The target was an archaeal Lrp/AsnC family transcriptional regulator.

Target sequence: MAQAYVLMNTKLGCEKDVENALKEIPEVKMTWLLYGVYDIIALVEARNEDILKNVIHEQIRKLEKVNTTITNLII

Starting nanobody, numbered sequentially along the chain: EVQLVESGGGTVQPGGSLRLSCEVSGTDASILVRGWDRQAPGKQRELVATIFGNGSKYYADSVKGRFAISRDKDKNTVYLEMNNLKPEDTAVYYCDVLFIARGGDDPELSWGQGTQVTVSS

Folding the sequences together gives this model.
Amino acid sequence: MAQAYVLMNTKLGCEKDVENALKEIPEVKMTWLLYGVYDIIALVEARNEDILKNVIHEQIRKLEKVNTTITNLII
Amino acid sequence: EVQLVESGGGTVQPGGSLRLSCEVSGTDASILVRGWDRQAPGKQRELVATIFGNGSKYYADSVKGRFAISRDKDKNTVYLEMNNLKPEDTAVYYCDVLFIARGGDDPELSWGQGTQVTVSS
């Protein structure tokens, strides 16, 4: 298993919509709406690092209402 | 700078229990996530348990039902209660935090020096 914390900012007012979309992704295990520099944190877990990076790049970062992401791998 | 001090490790027999503690201190850092990782000899470090500020908790499949993460908001302390310990739980356990340092925008993942847990008959 490989894990990361992913922090992101969303388009203004879209934080809950993005959180709901994240919860549809099986590898997204937890989400939390933040009050600060970032809007959302997610815990993402996948079978291996290659799958983990693919989910982050191809599913999370490609959500239309997501502006930026920062990934912190747990290694 | 955030500082992490783990304690509560030791040697126990299979089926035994331990409670790990992590005291978190430092300057005006914003702590987003608190957790526990472990690393057994010759293995990769793995996430064991984590707790978000909203109270959401994660457990690795290998420890579900046996381990419990909690925090004491008044003491800024994170706990890991470990029950029904098995030889495969033998590892160095690290407290970790994800935080944003004072005056910064970049999240950082940091951990302490670790505490040894050994499960042997």

All structures and binding outcomes described here were computed, and none was measured in an experiment.

## Mutant 1: T50I+I100Y

Introducing T50I+I100Y into the binder sharply decreased its predicted affinity. In the starting design, Thr50 in CDR2 hydrogen-bonded to target Tyr5, and Ile100 in CDR3 packed against target Tyr38. Isoleucine has no hydroxyl to make that bond, and tyrosine needs more room than isoleucine. Either could have mattered, but the mutant could not be placed reliably on the target.

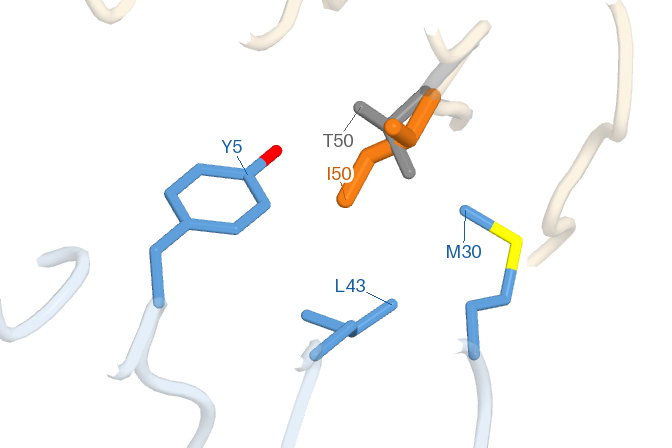
T50I laid onto the earlier pose near target Tyr5, Met30 and Leu43, with the old side chain gray, the new one orange and target residues blue. The close-ups each come from a single predicted structure, whose polar contacts are dashed; the text goes by what most predictions agree on, which may be fewer bonds.

## Mutant 2: K57A

With K57A, binding rose in the model, and this mutant became the current lead. Binder position 57, in CDR2, only grazed target Met30, whether as lysine or alanine. Removing a long, charged side chain therefore helped for reasons the contacts did not reveal.

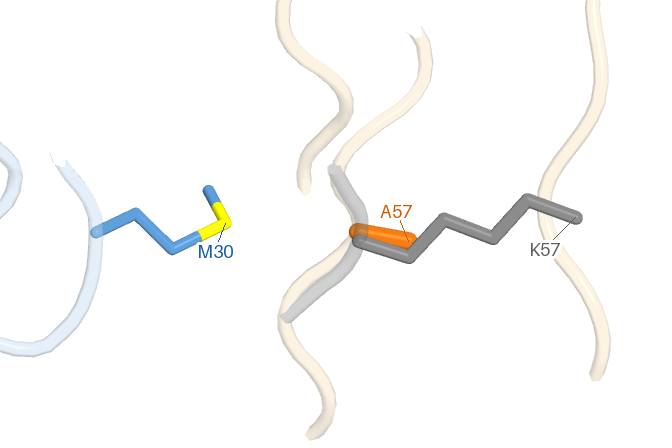
K57A beside target Met30.

## Mutant 3: L98W+L109F

The CDR3 pair L98W+L109F was flagged for a large predicted loss of affinity. Binder Trp98 kept the leucine's contacts with target Tyr5 and Asn72 and added Leu7 and Ile41. However, Phe109 only brushed target Tyr5 and Asn72, where Leu109 had packed against Tyr5 and Ile74. Binder Phe52 also lost target Tyr5, and the backbone hydrogen bond from binder Pro107 to target Asn72 disappeared. The two rings together may have been too bulky to let CDR3 settle against the target's strands.

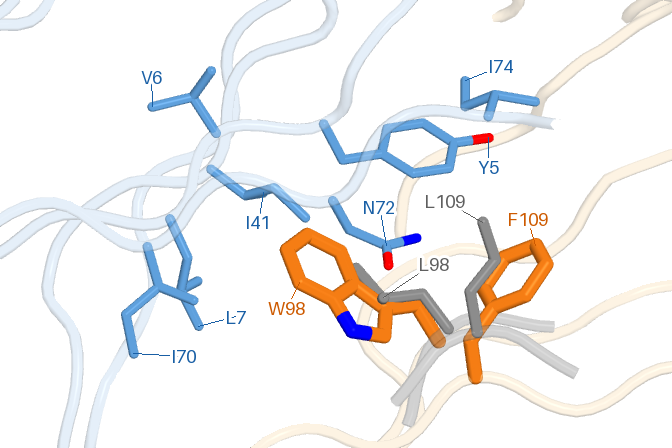
L98W+L109F among target Tyr5, Leu7, Ile41, Asn72 and Ile74.

## Mutant 4: V33L+F52D

The binder carrying V33L+F52D was predicted to outperform the current lead, and replaced it, with K57A retained. In CDR1, Val33 had reached only target Tyr5, whereas the longer Leu33 also reached Trp32 and Ile41. In CDR2, Phe52 had covered target Tyr5, Met30, Thr31, Trp32, Ile41, Ala42 and Leu43, while Asp52 kept only Trp32.

The neighbors adjusted too. Binder Leu32 gained target Ile41, and binder Asn54 lost target Trp32. Framework Leu47 exchanged its packing against target Gln3 and Ile74 for a backbone hydrogen bond to Gln3 and packing against Leu43. Leucine may have taken over part of the hydrophobic surface that the phenyl ring vacated, though neither mutation was tried alone.

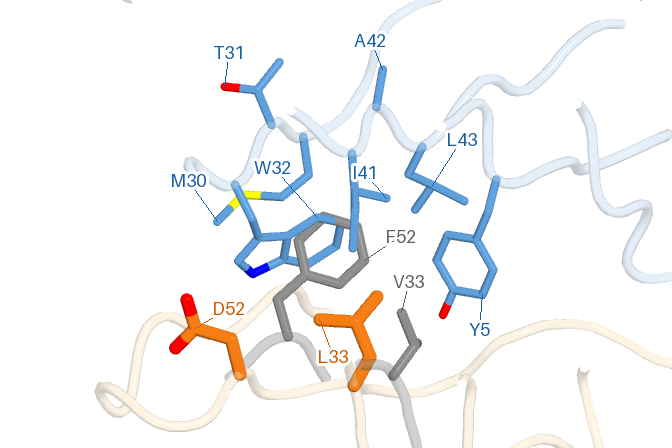
V33L+F52D with target Tyr5, Met30, Trp32, Ile41 and Leu43.

## Mutant 5: I100M

Introducing I100M left predicted affinity essentially unchanged, and the current lead stayed. Binder Met100 packed against target Val37 and Tyr38, just as isoleucine had. This target loop seemed to accept a branched or an unbranched hydrophobic side chain of about this size.

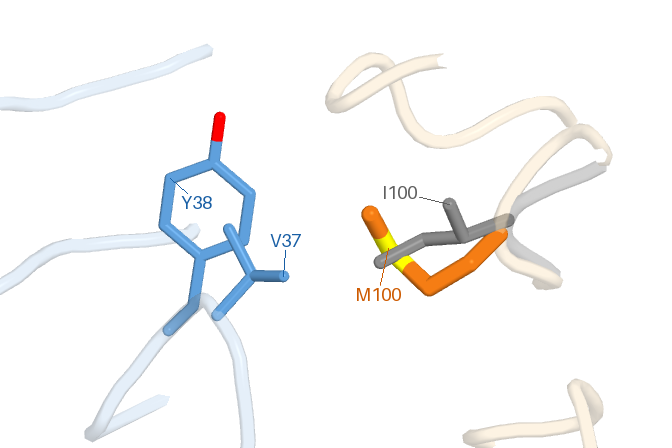
I100M against target Val37 and Tyr38.

## Mutant 6: L109Y

When L109Y was tried, modelled binding dropped steeply. Binder Leu109 had packed against target Tyr5, Asn72 and Ile74, and tyrosine retained only Tyr5. As with phenylalanine earlier, a flat ring apparently fitted this spot less well than leucine, and here no second mutation clouded the result.

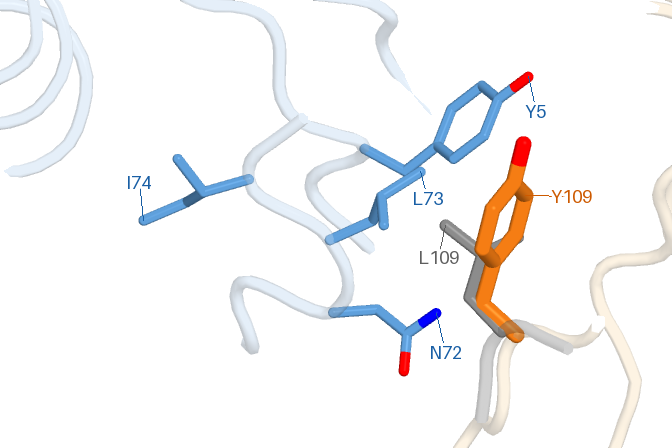
L109Y near target Tyr5, Asn72 and Ile74.

## Mutant 7: Y58W+D105T

Y58W+D105T was flagged for a severe loss of computed affinity. The binder adopted a different pose. Tyr58 in CDR2 had lain against target Met30, Trp32 and Leu43, but Trp58 ended up on Thr68 and Ile70. In CDR3, Asp105 had made a backbone hydrogen bond to target Tyr38, whereas Thr105 merely skimmed Tyr5 and Trp32. The larger indole may not have fitted the original site, but the rearrangement could not be pinned on either mutation.

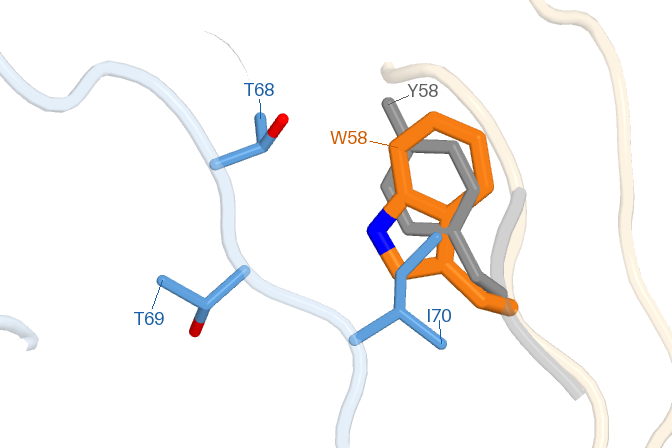
Y58W near target Thr68, Thr69 and Ile70, with the old binder laid onto the new pose.

## Mutant 8: Y58F+P107F+L109R

The binder carrying Y58F+P107F+L109R fell far short of the current lead in predicted binding. Its Phe58 kept all of the tyrosine's packing partners, so the visible changes lay mainly in CDR3. Binder Phe107 spread over target Tyr5, Leu7, Ile70, Thr71 and Asn72, but lost the proline's contact with Tyr38 and its backbone hydrogen bond to Asn72. Binder Arg109 gave up the leucine's packing and only grazed target Ile74 and Ile75.

Elsewhere, binder Leu32 moved from target Ile41 to Leu7, binder Leu47 lost its bond to target Gln3, and binder Ile100 lost target Val37. Added bulk and charge in CDR3 probably disturbed the wider fit.

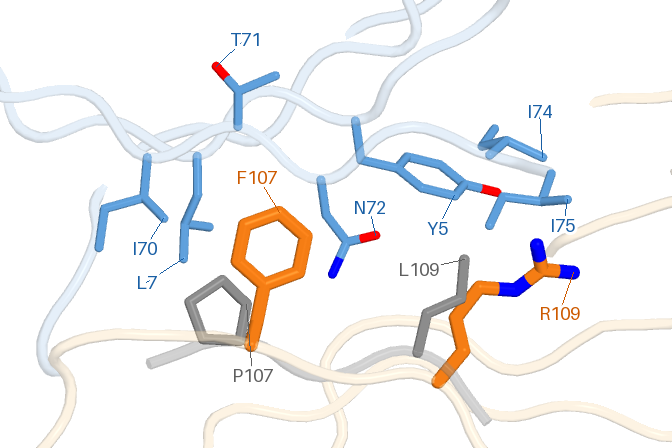
P107F and L109R near target Tyr5, Leu7, Ile70, Asn72 and Ile74.

## Mutant 9: L98T+L109F

Introducing L98T+L109F greatly decreased predicted affinity, and no dependable pose emerged. In the current lead, Leu98 packed against target Tyr5 and Leu7, and the shorter, more polar threonine would be expected to cover them less well. An aromatic ring had also appeared at binder position 109 in earlier poor mutants, so both mutations were suspects.

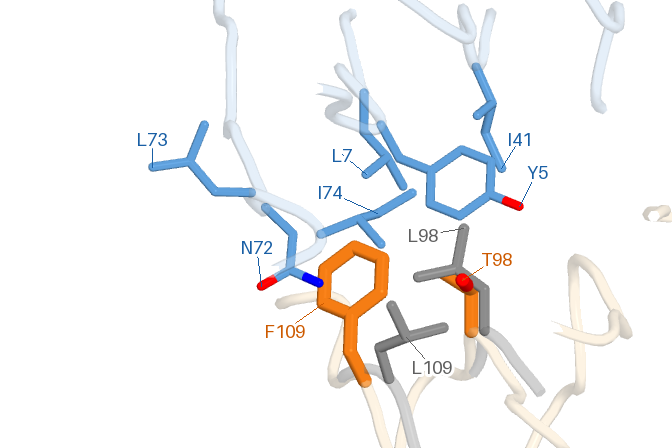
L98T+L109F with target Tyr5, Leu7, Ile41, Asn72 and Ile74.

## Mutant 10: L32V+P107A

With L32V+P107A, binding held about steady in the model, and the pair was not kept. Binder Val32 preserved the contact with target Ile41 and added Leu34. Binder Ala107 lost target Tyr38 and Ile70 but kept Leu7 and the backbone hydrogen bond to Asn72, while binder Ile100 lost target Val37. This suggested that the backbone bond at 107 mattered more than the proline ring, although Val32 could have offset a loss.

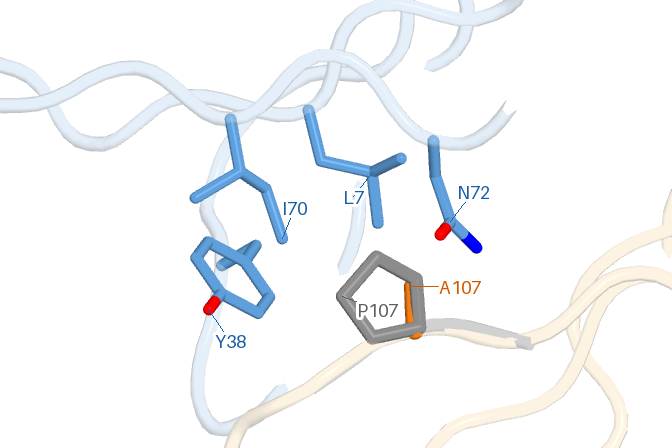
P107A near target Leu7, Tyr38, Ile70 and Asn72.

## Mutant 11: D105E

D105E was flagged as making little difference to predicted affinity, and the current lead stood. Binder Glu105 made the same backbone hydrogen bond to target Tyr38 as aspartate. Because that bond used the binder's main chain, lengthening the acidic side chain presumably had little to disturb.

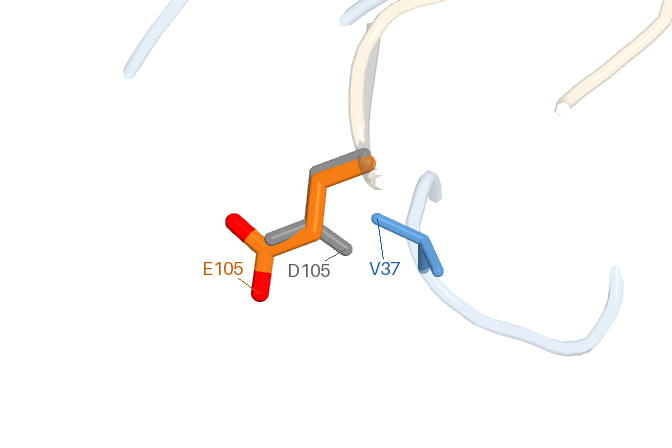
D105E beside target Val37.

## Mutant 12: L33M+L98D

The binder carrying L33M+L98D was predicted to bind far less well than the current lead. Its position on the target was too uncertain to read contacts from. Both original leucines had packed against target Tyr5, with Leu33 also covering Trp32 and Ile41, and Leu98 covering Leu7. Methionine is a fairly mild substitution, so the cost of burying an aspartate seemed the likelier cause, though it was not tested alone.

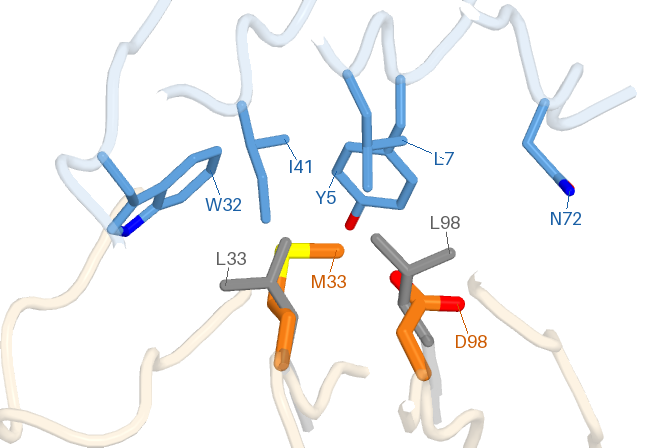
L33M+L98D laid onto the earlier pose near target Tyr5, Leu7, Trp32 and Ile41.

## Mutant 13: L33E+S56F+Y58E

Introducing L33E+S56F+Y58E caused a large fall in predicted affinity and left no trustworthy pose. Binder Leu33 and Tyr58 had covered a largely nonpolar patch of target Tyr5, Met30, Trp32, Ile41 and Leu43, a poor setting for two carboxylates. Phenylalanine also added bulk where binder Ser56 had made a backbone hydrogen bond to target Trp32. The three effects could not be separated.

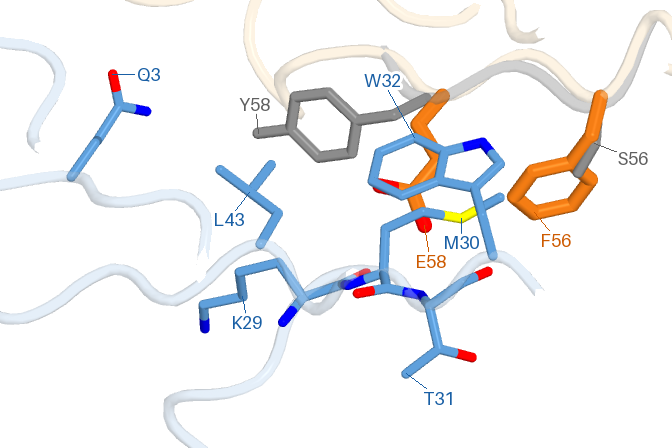
S56F and Y58E laid onto the earlier pose near target Met30, Trp32 and Leu43.

## Mutant 14: L33D+D52L+L109W

When L33D+D52L+L109W was tried, modelled binding dropped sharply, again without a reliable pose. Binder Asp33 brought a charge to the site facing target Tyr5, Trp32 and Ile41, and Trp109 put a very large ring where leucine had met target Tyr5, Asn72 and Ile74. In that company, little could be learned about replacing binder Asp52 with leucine beside target Trp32.

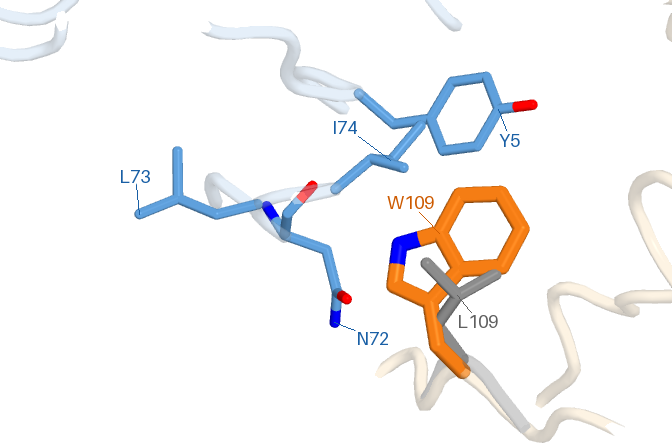
L109W laid onto the earlier pose near target Tyr5, Asn72 and Ile74.

## Mutant 15: L33K

L33K was flagged for a major loss of predicted affinity. Binder Lys33 still packed against target Tyr5, Trp32 and Ile41, but its neighbors suffered. Binder Thr50 lost its hydrogen bond to target Tyr5 and its packing against Trp32, and binder Ser56 lost its backbone bond to target Trp32. Lysine's hydrocarbon stem could imitate leucine, but accommodating its charged tip probably unsettled CDR2.

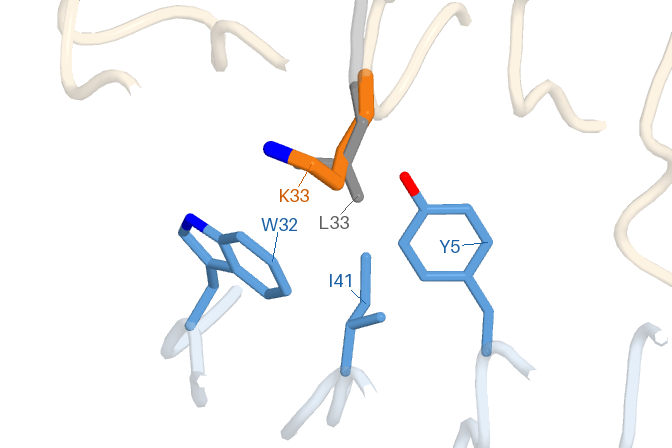
L33K among target Tyr5, Trp32 and Ile41.

## Mutant 16: S56E+A57N+I100G

The binder carrying S56E+A57N+I100G trailed the current lead by a wide margin in predicted binding. Its CDR2 contacts changed little: Glu56 kept the backbone bond to target Trp32, and Asn57 still only brushed target Met30. In CDR3, Gly100 lost the packing against target Val37 and Tyr38, and the backbone bonds from binder Asp105 and Pro107 to target Tyr38 and Asn72 both vanished. That pattern pointed toward glycine loosening the loop, without proving it.

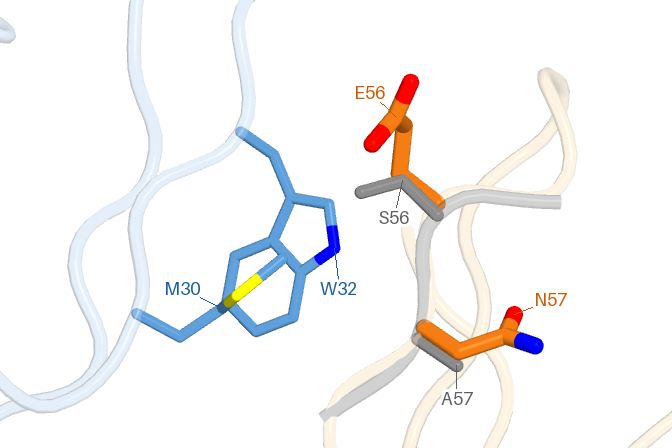
S56E and A57N near target Met30 and Trp32.

## Mutant 17: Y58L

Introducing Y58L alone strongly decreased predicted affinity, and the complex could no longer be modelled with confidence. Leucine is hydrophobic but lacks the broad face that binder Tyr58 had laid against target Met30, Trp32 and Leu43. Since phenylalanine had preserved those contacts, this site appeared to favor a six-membered aromatic ring.

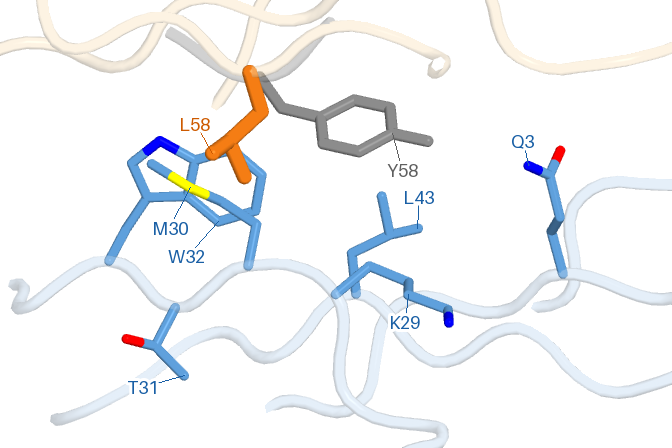
Y58L laid onto the earlier pose near target Met30, Trp32 and Leu43.

## Mutant 18: A57P

With A57P, binding fell steeply in the model. Binder Pro57 made only the same glancing contact with target Met30 as alanine, so the contacts offered no explanation. Proline removes a backbone NH and restricts the main chain, which may have strained CDR2 between Ser56 and Tyr58.

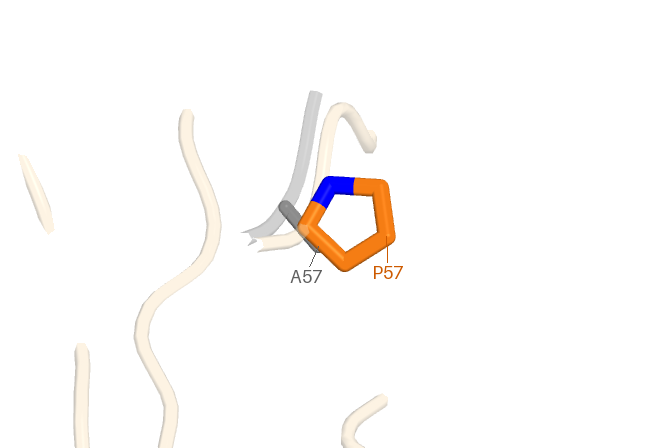
A57P, with no target residue close enough to be drawn.

## Mutant 19: S30R+D106L+E108R

S30R+D106L+E108R was flagged for a gain in predicted affinity and became the current lead. In CDR1, Ser30 had made no consistent target contact, and Arg30 just reached target Val37. In CDR3, Leu106 grazed target Tyr38 and Ile70, and Arg108 grazed target Asn72, as the acidic residues had before them. These light contacts did not account for the gain. The binder's rim became more positive, which may have helped, but no mutation was isolated.

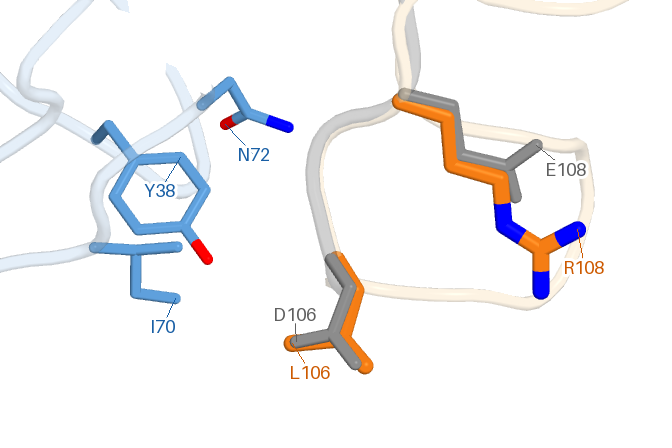
D106L and E108R near target Tyr38, Ile70 and Asn72.

## The final design and what the target favors

The best design overall carried S30R+V33L+F52D+K57A+D106L+E108R. It had a confidently modelled interface and was predicted to bind far better than the starting nanobody.

Final sequence: EVQLVESGGGTVQPGGSLRLSCEVSGTDARILLRGWDRQAPGKQRELVATIDGNGSAYYADSVKGRFAISRDKDKNTVYLEMNNLKPEDTAVYYCDVLFIARGGDLPRLSWGQGTQVTVSS

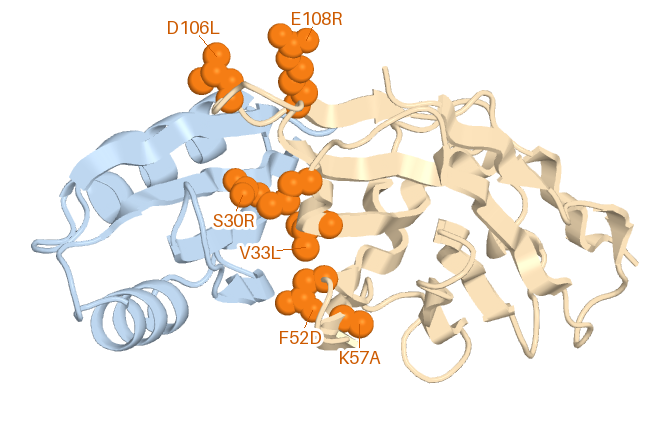
The whole final complex, with the target pale blue, the binder pale orange and side chains that differ from the start as orange spheres.

The predictions favored covering the target's strands around Tyr5 with medium-sized aliphatic side chains. Binder Leu33 lay against target Tyr5, Trp32 and Ile41, Leu98 against Tyr5, Leu7 and Asn72, and Leu109 against Tyr5 and Ile74. On either side, the models preferred an aromatic ring such as binder Tyr58 over target Met30, Trp32 and Leu43, and isoleucine or methionine at binder position 100 against target Val37 and Tyr38.

Hydrogen bonds framed this packing. The Thr50 hydroxyl of the binder met target Tyr5, and its Gln44 met the backbone of target Met1. The binder's backbone at 47, 56, 105 and 107 bonded to target Gln3, Trp32, Tyr38 and Asn72, respectively. Modest substitutions that preserved these bonds, such as Glu105 or Ala107 (tried with Val32), were tolerated.

The clearest things to avoid in the binder, judging from single mutations, were lysine at 33, proline at 57, leucine at 58 and tyrosine at 109. Combined mutants also argued, less directly, against acids at 33, 58 or 98, glycine at 100, and extra bulk at 98, 107 or 109. The predicted gains came from pairing Leu33 with the smaller Asp52, and from changes at the rim, at 57 and jointly at 30, 106 and 108, that left the hydrophobic core in place.